Biochemist: The target is ThiS from Eubacteriales, a small sulfur carrier in thiamine biosynthesis. The site spans strands, loops and helical residues.

Target sequence: MEIILNGEKETVAGDTTVSGLLAGLELNPDIVTVSLNGRMLAREAFAASSLQPGDRVDIILFMGGGL

Starting nanobody: EVQLQASGGGLVQAGGSLRLSCAASGRTLSLRSTAWFRQAPGKEREFVTAISRRSGSTSYTDSVKGRFTISRDNAKNTVYLEMNSLKPEDTAVYYCATTIYSGLDRLANPENFYYWGQGTQVTVSS

Predicted structure:
């Protein structure tokens, strides 16, 4: 299925969750904020949030500075 | 944890060439935008070049245009920096970094990168 990831088309498996998307991108969920269709998701919801065709996902890296 | 390995640095005479490599495990570099930054002693880290994850579009800081080329080999999960016509001013520690962002303007800002490689020293003698 096709989603919009950070404003660009991305192809994912048809049963992909937000957790599955992050794992497939090799991203640590502890360093990102995720918005699904304009709604910010709690990290606890990543595994239960299934993606649908045409979903808009915005992944934002934590910007805590260079510590 | 993502591990980036920058290598290929060394000592070279002015006018010489070097090829830097940024390698990762898995598919990390095919899934992310990659940038090279450099830091000379006593100076702030500065943007050198980037390659965008989806489009493969590239950006270069003005002082390296025409001399440096960034490329990506997805089969080897490696990004390369070909450096030609090296100058003493290119002397620095070179770092590779990755991000999920694709916009070239974002790739020039080191604050948009979370995953950083260990640096590799490039020294250009006059």
């Amino acid at each position: 299925m096709e989603i919009i990831l950070n404003g660009e088309k991305e192809t994912v498996a048809g049963d992909t969750t937000v957790s599955g998307l992050l794992a497939g991108l090799e991203l640590n969920p502890d360093i990102v904020t995720v918005s699904l269709n304009g709604r910010m998701l709690a990290r606890e919801a990543f595994a239960a949030s299934s993606l649908q065709p045409g979903d808009r996902v915005d992944i934002i890296l934590f910007m805590g500075g260079g510590l | 944890e993502v591990q980036l390995q920058a290598s290929g640095g060394g000592l070279v005479q002015a006018g010489g060439s070097l090829r830097l490599s940024c390698a990762a495990s898995g598919r990390t570099l095919s899934l992310r935008s990659t940038a090279w930054f450099r830091q000379a002693p006593g100076k702030e880290r500065e943007f050198v070049t980037a390659i965008s994850r989806r489009s493969g579009s590239t950006s270069y800081t003005d002082s390296v245009k025409g001399r440096f080329t960034i490329s990506r080999d997805n089969a080897k999960n490696t990004v390369y920096l070909e450096m030609n016509s090296l100058k003493p001013e290119d002397t620095a520690v070179y770092y590779c970094a990755t991000t999920i962002y694709s916009g070239l303007d974002r790739l020039a800002n080191p604050e948009n990168f979370y995953y950083w490689g260990q640096g590799t020293q490039v020294t250009v003698s006059s």

How do they meet?

Structural biologist: Every structure and binding effect here is computed, and none has been measured. Numbering runs sequentially along each chain, with no antibody scheme. The binder's CDR1 gathers around target Leu25 and Glu26, while CDR2 arginines form salt bridges with target Glu10. CDR3 reaches target Glu8, Leu25, Leu27, Asn28, Ile31 and Leu61.

Biochemist: What does L31W+S102A+N112F do to the binder's affinity?

Structural biologist: It reduces predicted affinity, and no reliable pose emerges. Binder Leu31 lay against target Leu25 and Glu26, where tryptophan may be too bulky. Alanine lacks the hydroxyl that Ser102 offered target Glu8, while binder Asn112 only grazed the target. We keep the starting design.

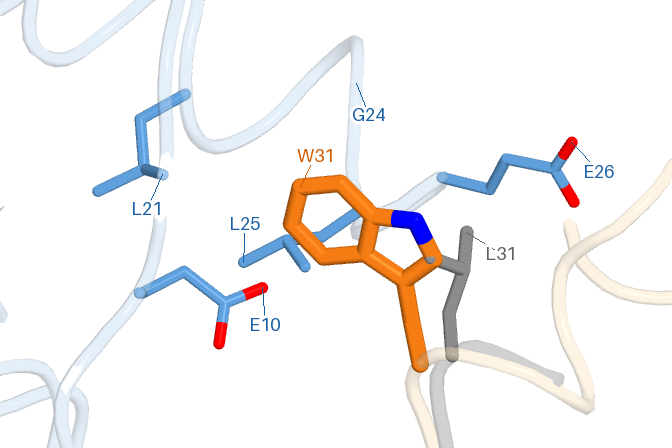
L31W laid onto the earlier pose near target Leu25 and Glu26, with the old side chain gray, the new one orange and target residues blue. Here and below, any dashes link polar atoms that lie close in one sampled model; the discussion ignores those that don't recur across predictions.

Biochemist: Does Y101I+G103T+Y114F tend to improve or spoil binding?

Structural biologist: It improves predicted binding and becomes the running best. The pose shifts. Binder Thr103 hydrogen-bonds to target Glu8 through backbone and side chain, where glycine had no steady contact. Ile101 gives up the tyrosine's hold on target Leu61, and Phe114 moves there from target Ile31. The added bonding plausibly helps, though no swap is tested alone.

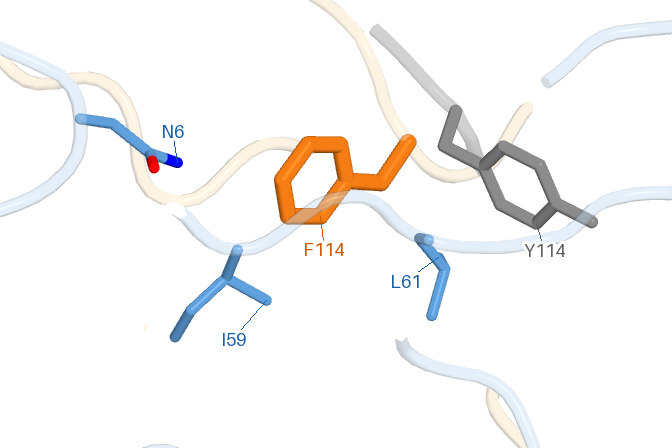
Y114F near target Asn6, Ile59 and Leu61, with the old binder laid onto the new pose.

Biochemist: Is R27Q+R32M an improvement?

Structural biologist: No, it is a predicted regression. Both CDR1 arginines donated hydrogen bonds to the target backbone, Arg27 at Glu26 and Arg32 at Leu25 and Glu26. Their replacements only brush that stretch, and the lost bonds may matter in this design.

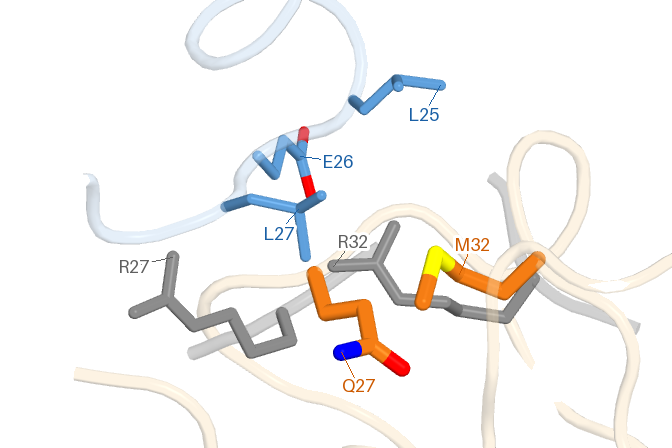
R32M and R27Q beside target Leu25, Glu26 and Leu27.

Biochemist: How does R53K+S102G affect affinity?

Structural biologist: Predicted affinity falls sharply, with no dependable pose. Binder Arg53 paired with target Glu10, and lysine keeps the charge but offers fewer hydrogen-bonding options. Ser102 bonded to target Glu8 through its backbone, which glycine might make too flexible.

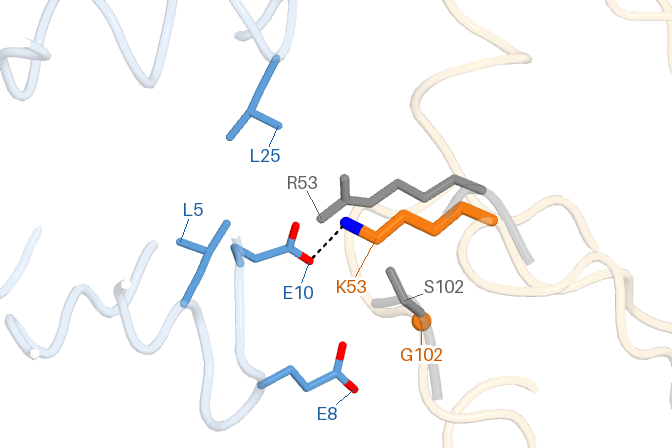
R53K and S102G near target Glu8 and Glu10.

Biochemist: Does S102K+F113Y help or harm binding?

Structural biologist: It helps in the prediction, giving a new running best. Binder Lys102 keeps the backbone bond to target Glu8, lies along that residue, bonds to the backbone of target Lys9 and forms a salt bridge with target Glu10. A long, positive side chain suits this acidic strand. It is the likelier contributor, since binder position 113 has no steady contact either way.

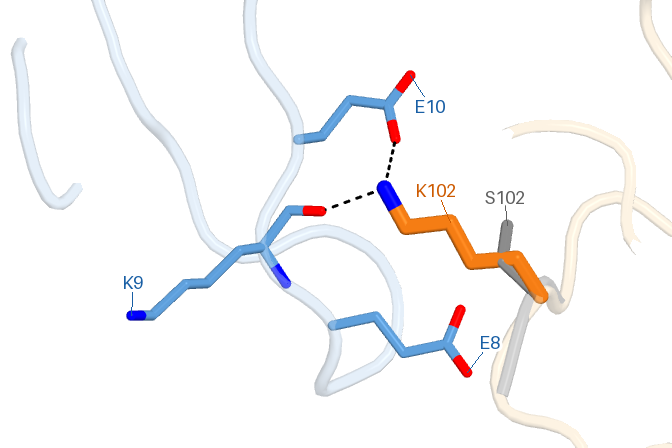
S102K alongside target Glu8, Lys9 and Glu10.

Biochemist: Does I101Y+R106Y+F114Y represent an improvement?

Structural biologist: No, the model shows a regression. Binder Arg106 formed a salt bridge with target Glu8 and bonded to the backbone of target Asn6, whereas neutral tyrosine merely rests against Glu8. Binder Tyr114 keeps target Leu61 but loses Leu27. Tyr101 settles against target Asn6, apparently too little compensation.

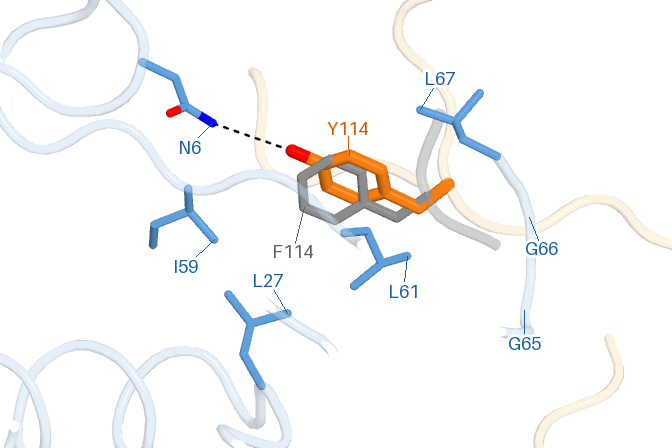
F114Y near target Asn6, Leu27, Ile59 and Leu61.

Biochemist: What does R27Q+L31K+I100F do to affinity?

Structural biologist: It raises predicted affinity, and this variant becomes the running best. Binder Ile100 touched target Leu5 and Leu27. Phenylalanine also reaches target Asn6, Leu25 and Ile59, probably filling this largely hydrophobic patch better. Gln27 and Lys31 largely let go of target Glu26, while binder Arg32 gains a salt bridge to it.

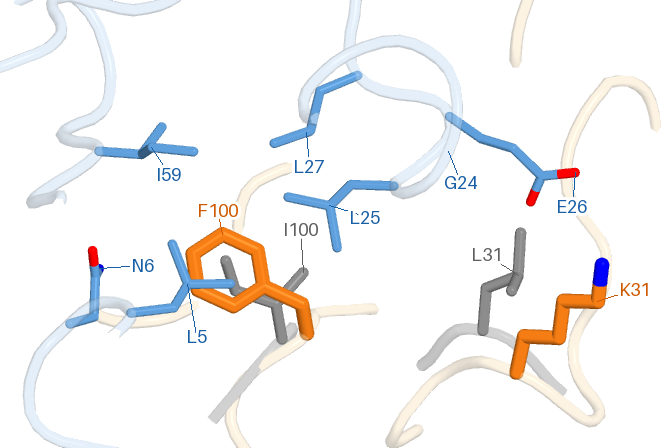
I100F and L31K with target Leu5, Leu25, Glu26, Leu27 and Ile59.

Biochemist: Does R32Y+I101M tend to improve or spoil binding?

Structural biologist: It spoils predicted binding badly. Binder Tyr32 trades the salt bridge with target Glu26 for a hydrogen bond and loses the backbone bond to target Gly24. Binder Thr28 also loses its bonds to Glu26, so the ring may unsettle CDR1. Met101 adds contact with target Asn6 while staying against Glu8.

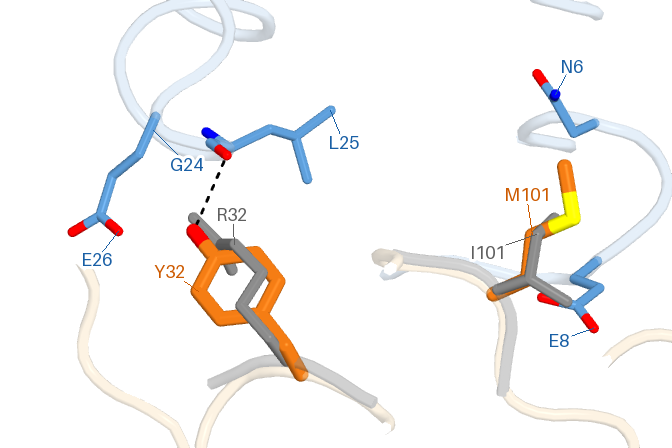
R32Y and I101M near target Asn6, Glu8, Leu25 and Glu26.

Biochemist: Is R106K+F114E+Y115L a step forward?

Structural biologist: No, it is a large predicted regression, and the pose moves. Binder Phe114 covered target Leu27, Val32, Ile59, Ile60 and Leu61, a greasy surface ill-suited to glutamate, which retains only Leu61. Leu115 loses the tyrosine's contacts with target Leu27, Asn28 and Ile31. Lys106, though positive, fails to keep the salt bridge to target Glu8.

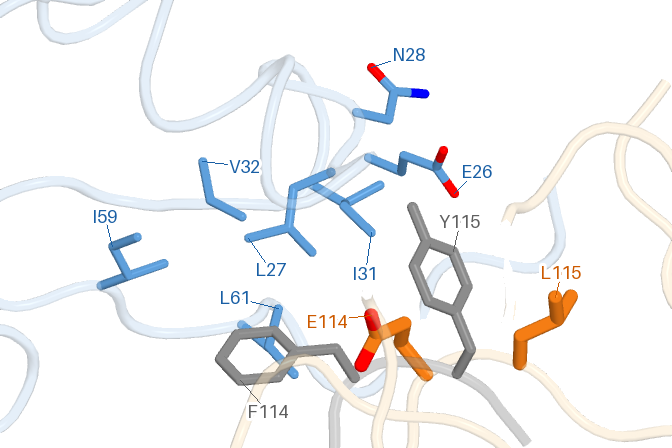
F114E and Y115L near target Leu27, Asn28, Ile31 and Leu61.

Biochemist: What happens to affinity with R32I+F100W+Y115S?

Structural biologist: It drops steeply in the prediction, and the binder finds no convincing placement. Tryptophan may overfill the patch that binder Phe100 occupied. Ile32 cannot make the arginine's polar bonds, and Ser115 lacks the ring that lay against target Leu27 and Ile31. Their separate effects are unknown.

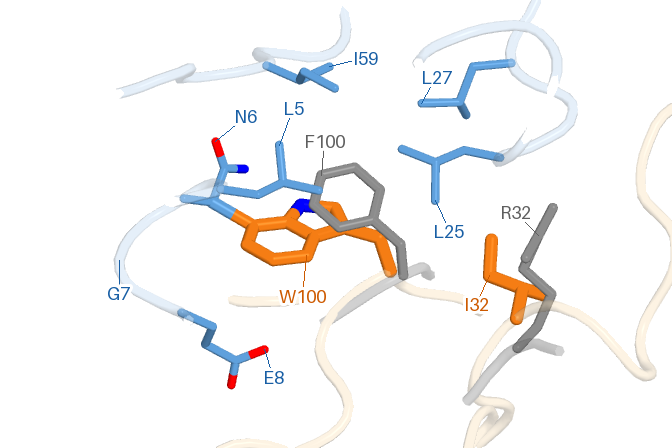
F100W and R32I with target Leu5, Leu25, Leu27 and Ile59.

Biochemist: Does Q27R+T103R improve or spoil binding?

Structural biologist: It spoils modelled binding considerably, although binder Arg27 gains a salt bridge with target Glu26. Its neighbour Thr28 loses its bonds to that glutamate, and Arg103 keeps the backbone bond to target Glu8 but loses the side-chain one. Adding positive charge near acids does not seem to replace well-placed hydroxyls.

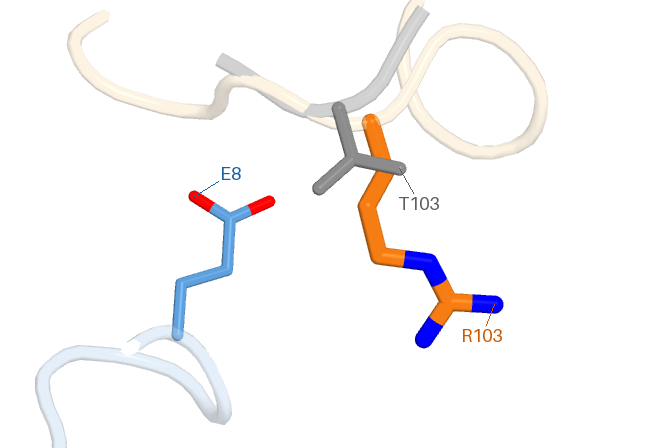
T103R beside target Glu8.

Biochemist: Does R32M+T34V represent an improvement?

Structural biologist: Yes, a predicted improvement, and it becomes the running best. The contacts don't explain it. Binder Met32 just skims target Leu25, giving up the arginine's backbone bonds and its salt bridge with target Glu26, while position 34 has no steady contact before or after. R32M appeared earlier in a losing variant, so the accompanying swap or the surrounding design seems to matter.

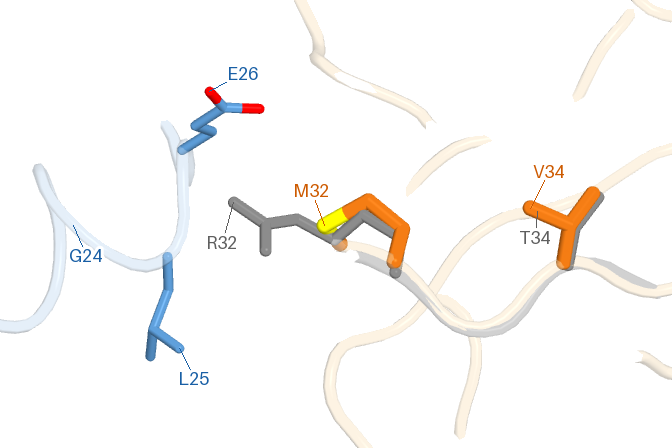
R32M and T34V near target Gly24, Leu25 and Glu26.

Biochemist: What does T28S+Y113F+F114Y do to affinity?

Structural biologist: It greatly reduces predicted affinity. Binder Ser28 keeps the backbone bond to target Glu26 but loses the side-chain bond, and Phe113 hardly reaches target Leu61. Tyr114 gains hydrogen bonds to target Asn6 and the Ile59 backbone while losing Ile60. Those bonds may not repay the cost of burying a hydroxyl.

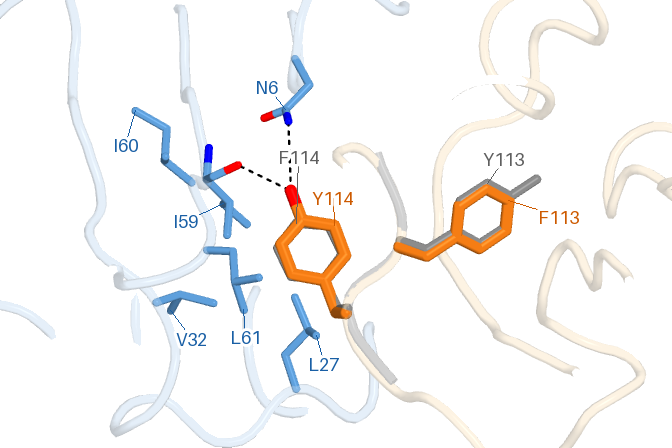
F114Y and Y113F near target Asn6, Ile59, Ile60 and Leu61.

Biochemist: Does Q27R+F100L+R106Y help or spoil binding?

Structural biologist: It spoils predicted binding severely, leaving no trustworthy pose. Leucine probably fills less of the patch around target Leu5, Leu25 and Ile59 than binder Phe100 did, and Tyr106 cannot form a salt bridge with target Glu8. Binder Gln27 had scarcely any contact to lose.

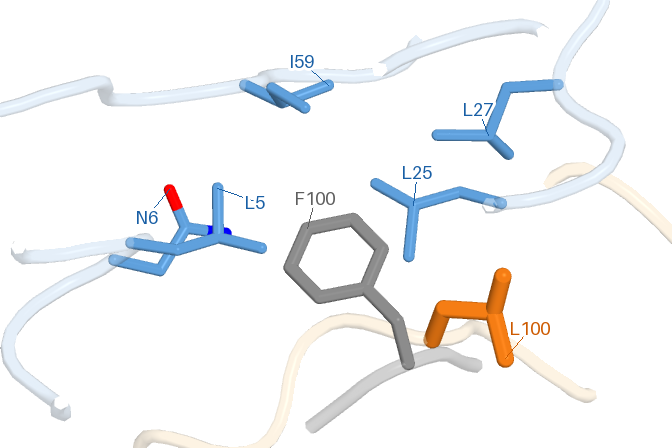
F100L among target Leu5, Asn6, Leu25, Leu27 and Ile59.

Biochemist: Is I101Y+Y115W an improvement?

Structural biologist: No, the prediction is much worse. Binder Tyr101 adds a hydrogen bond to target Asn6, but Trp115 leaves target Asn28 and Ile31 for Leu27 and Leu61. Binder Phe100 loses target Leu25, and Phe114 loses target Leu27 and Val32, suggesting that the larger side chains disturb the neighbouring rings.

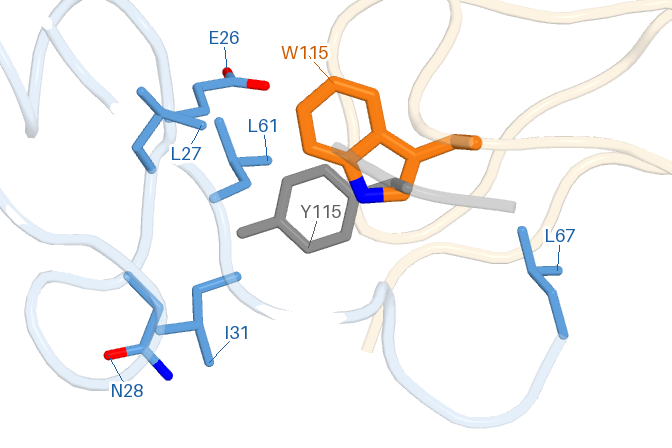
Y115W near target Leu27, Asn28, Ile31 and Leu61.

Biochemist: How does I101V+F114D affect affinity?

Structural biologist: It lowers predicted affinity sharply, and the pose becomes uncertain. Valine shortens binder Ile101, which rested against target Glu8. Aspartate replaces the Phe114 ring with a small charged group facing hydrophobic target residues. That looks the likelier cause, consistent with the glutamate variant.

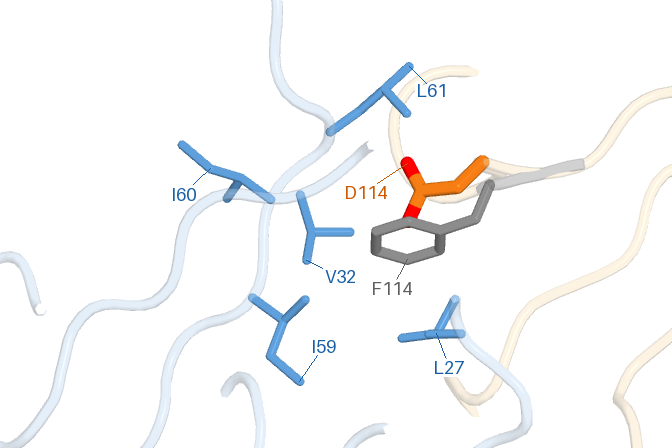
F114D laid onto the earlier pose near target Leu27, Val32, Ile59 and Leu61.

Biochemist: Which design is best overall?

Structural biologist: The one carrying R27Q+L31K+R32M+T34V+I100F+Y101I+S102K+G103T+F113Y+Y114F. Its predicted binding is far better than the starting design's, and its interface is modelled with confidence.

Final nanobody: EVQLQASGGGLVQAGGSLRLSCAASGQTLSKMSVAWFRQAPGKEREFVTAISRRSGSTSYTDSVKGRFTISRDNAKNTVYLEMNSLKPEDTAVYYCATTFIKTLDRLANPENYFYWGQGTQVTVSS

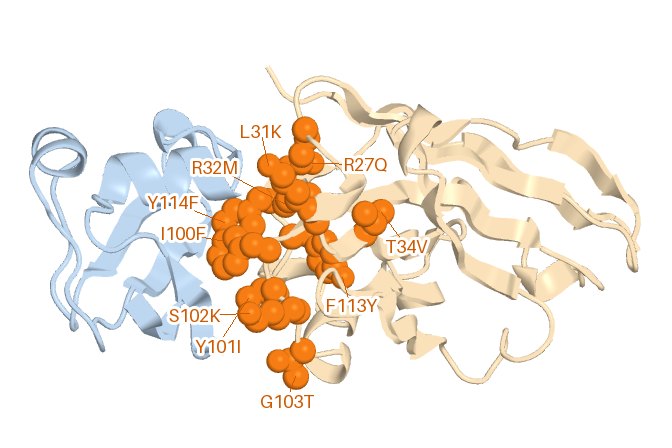
The whole final complex, with the target pale blue, the binder pale orange and side chains that differ from the start as orange spheres.

Biochemist: So what does this target want from a binder?

Structural biologist: The predictions favor phenylalanine at binder positions 100 and 114, covering the target's hydrophobic surface from Leu5 and Leu25 across Leu27, Val32, Ile59 and Leu61. Binder Tyr115 borders it at target Asn28 and Ile31, and isoleucine is the preferred residue at 101.

They also favor precisely placed polar partners for the target's glutamates: binder Lys102 and Arg53 for Glu10, Thr103 and Arg106 for Glu8, and Thr28 for Glu26. Arginines at binder positions 27 and 32 appear dispensable in the final design.

Because the swaps came in groups, each preference is an inference. Still, the predictions argue against acids or a return to tyrosine at binder position 114, leucine or tryptophan at 100, replacing Arg106 or Tyr115, and any added charge or bulk that costs Thr28 its hydrogen bonds.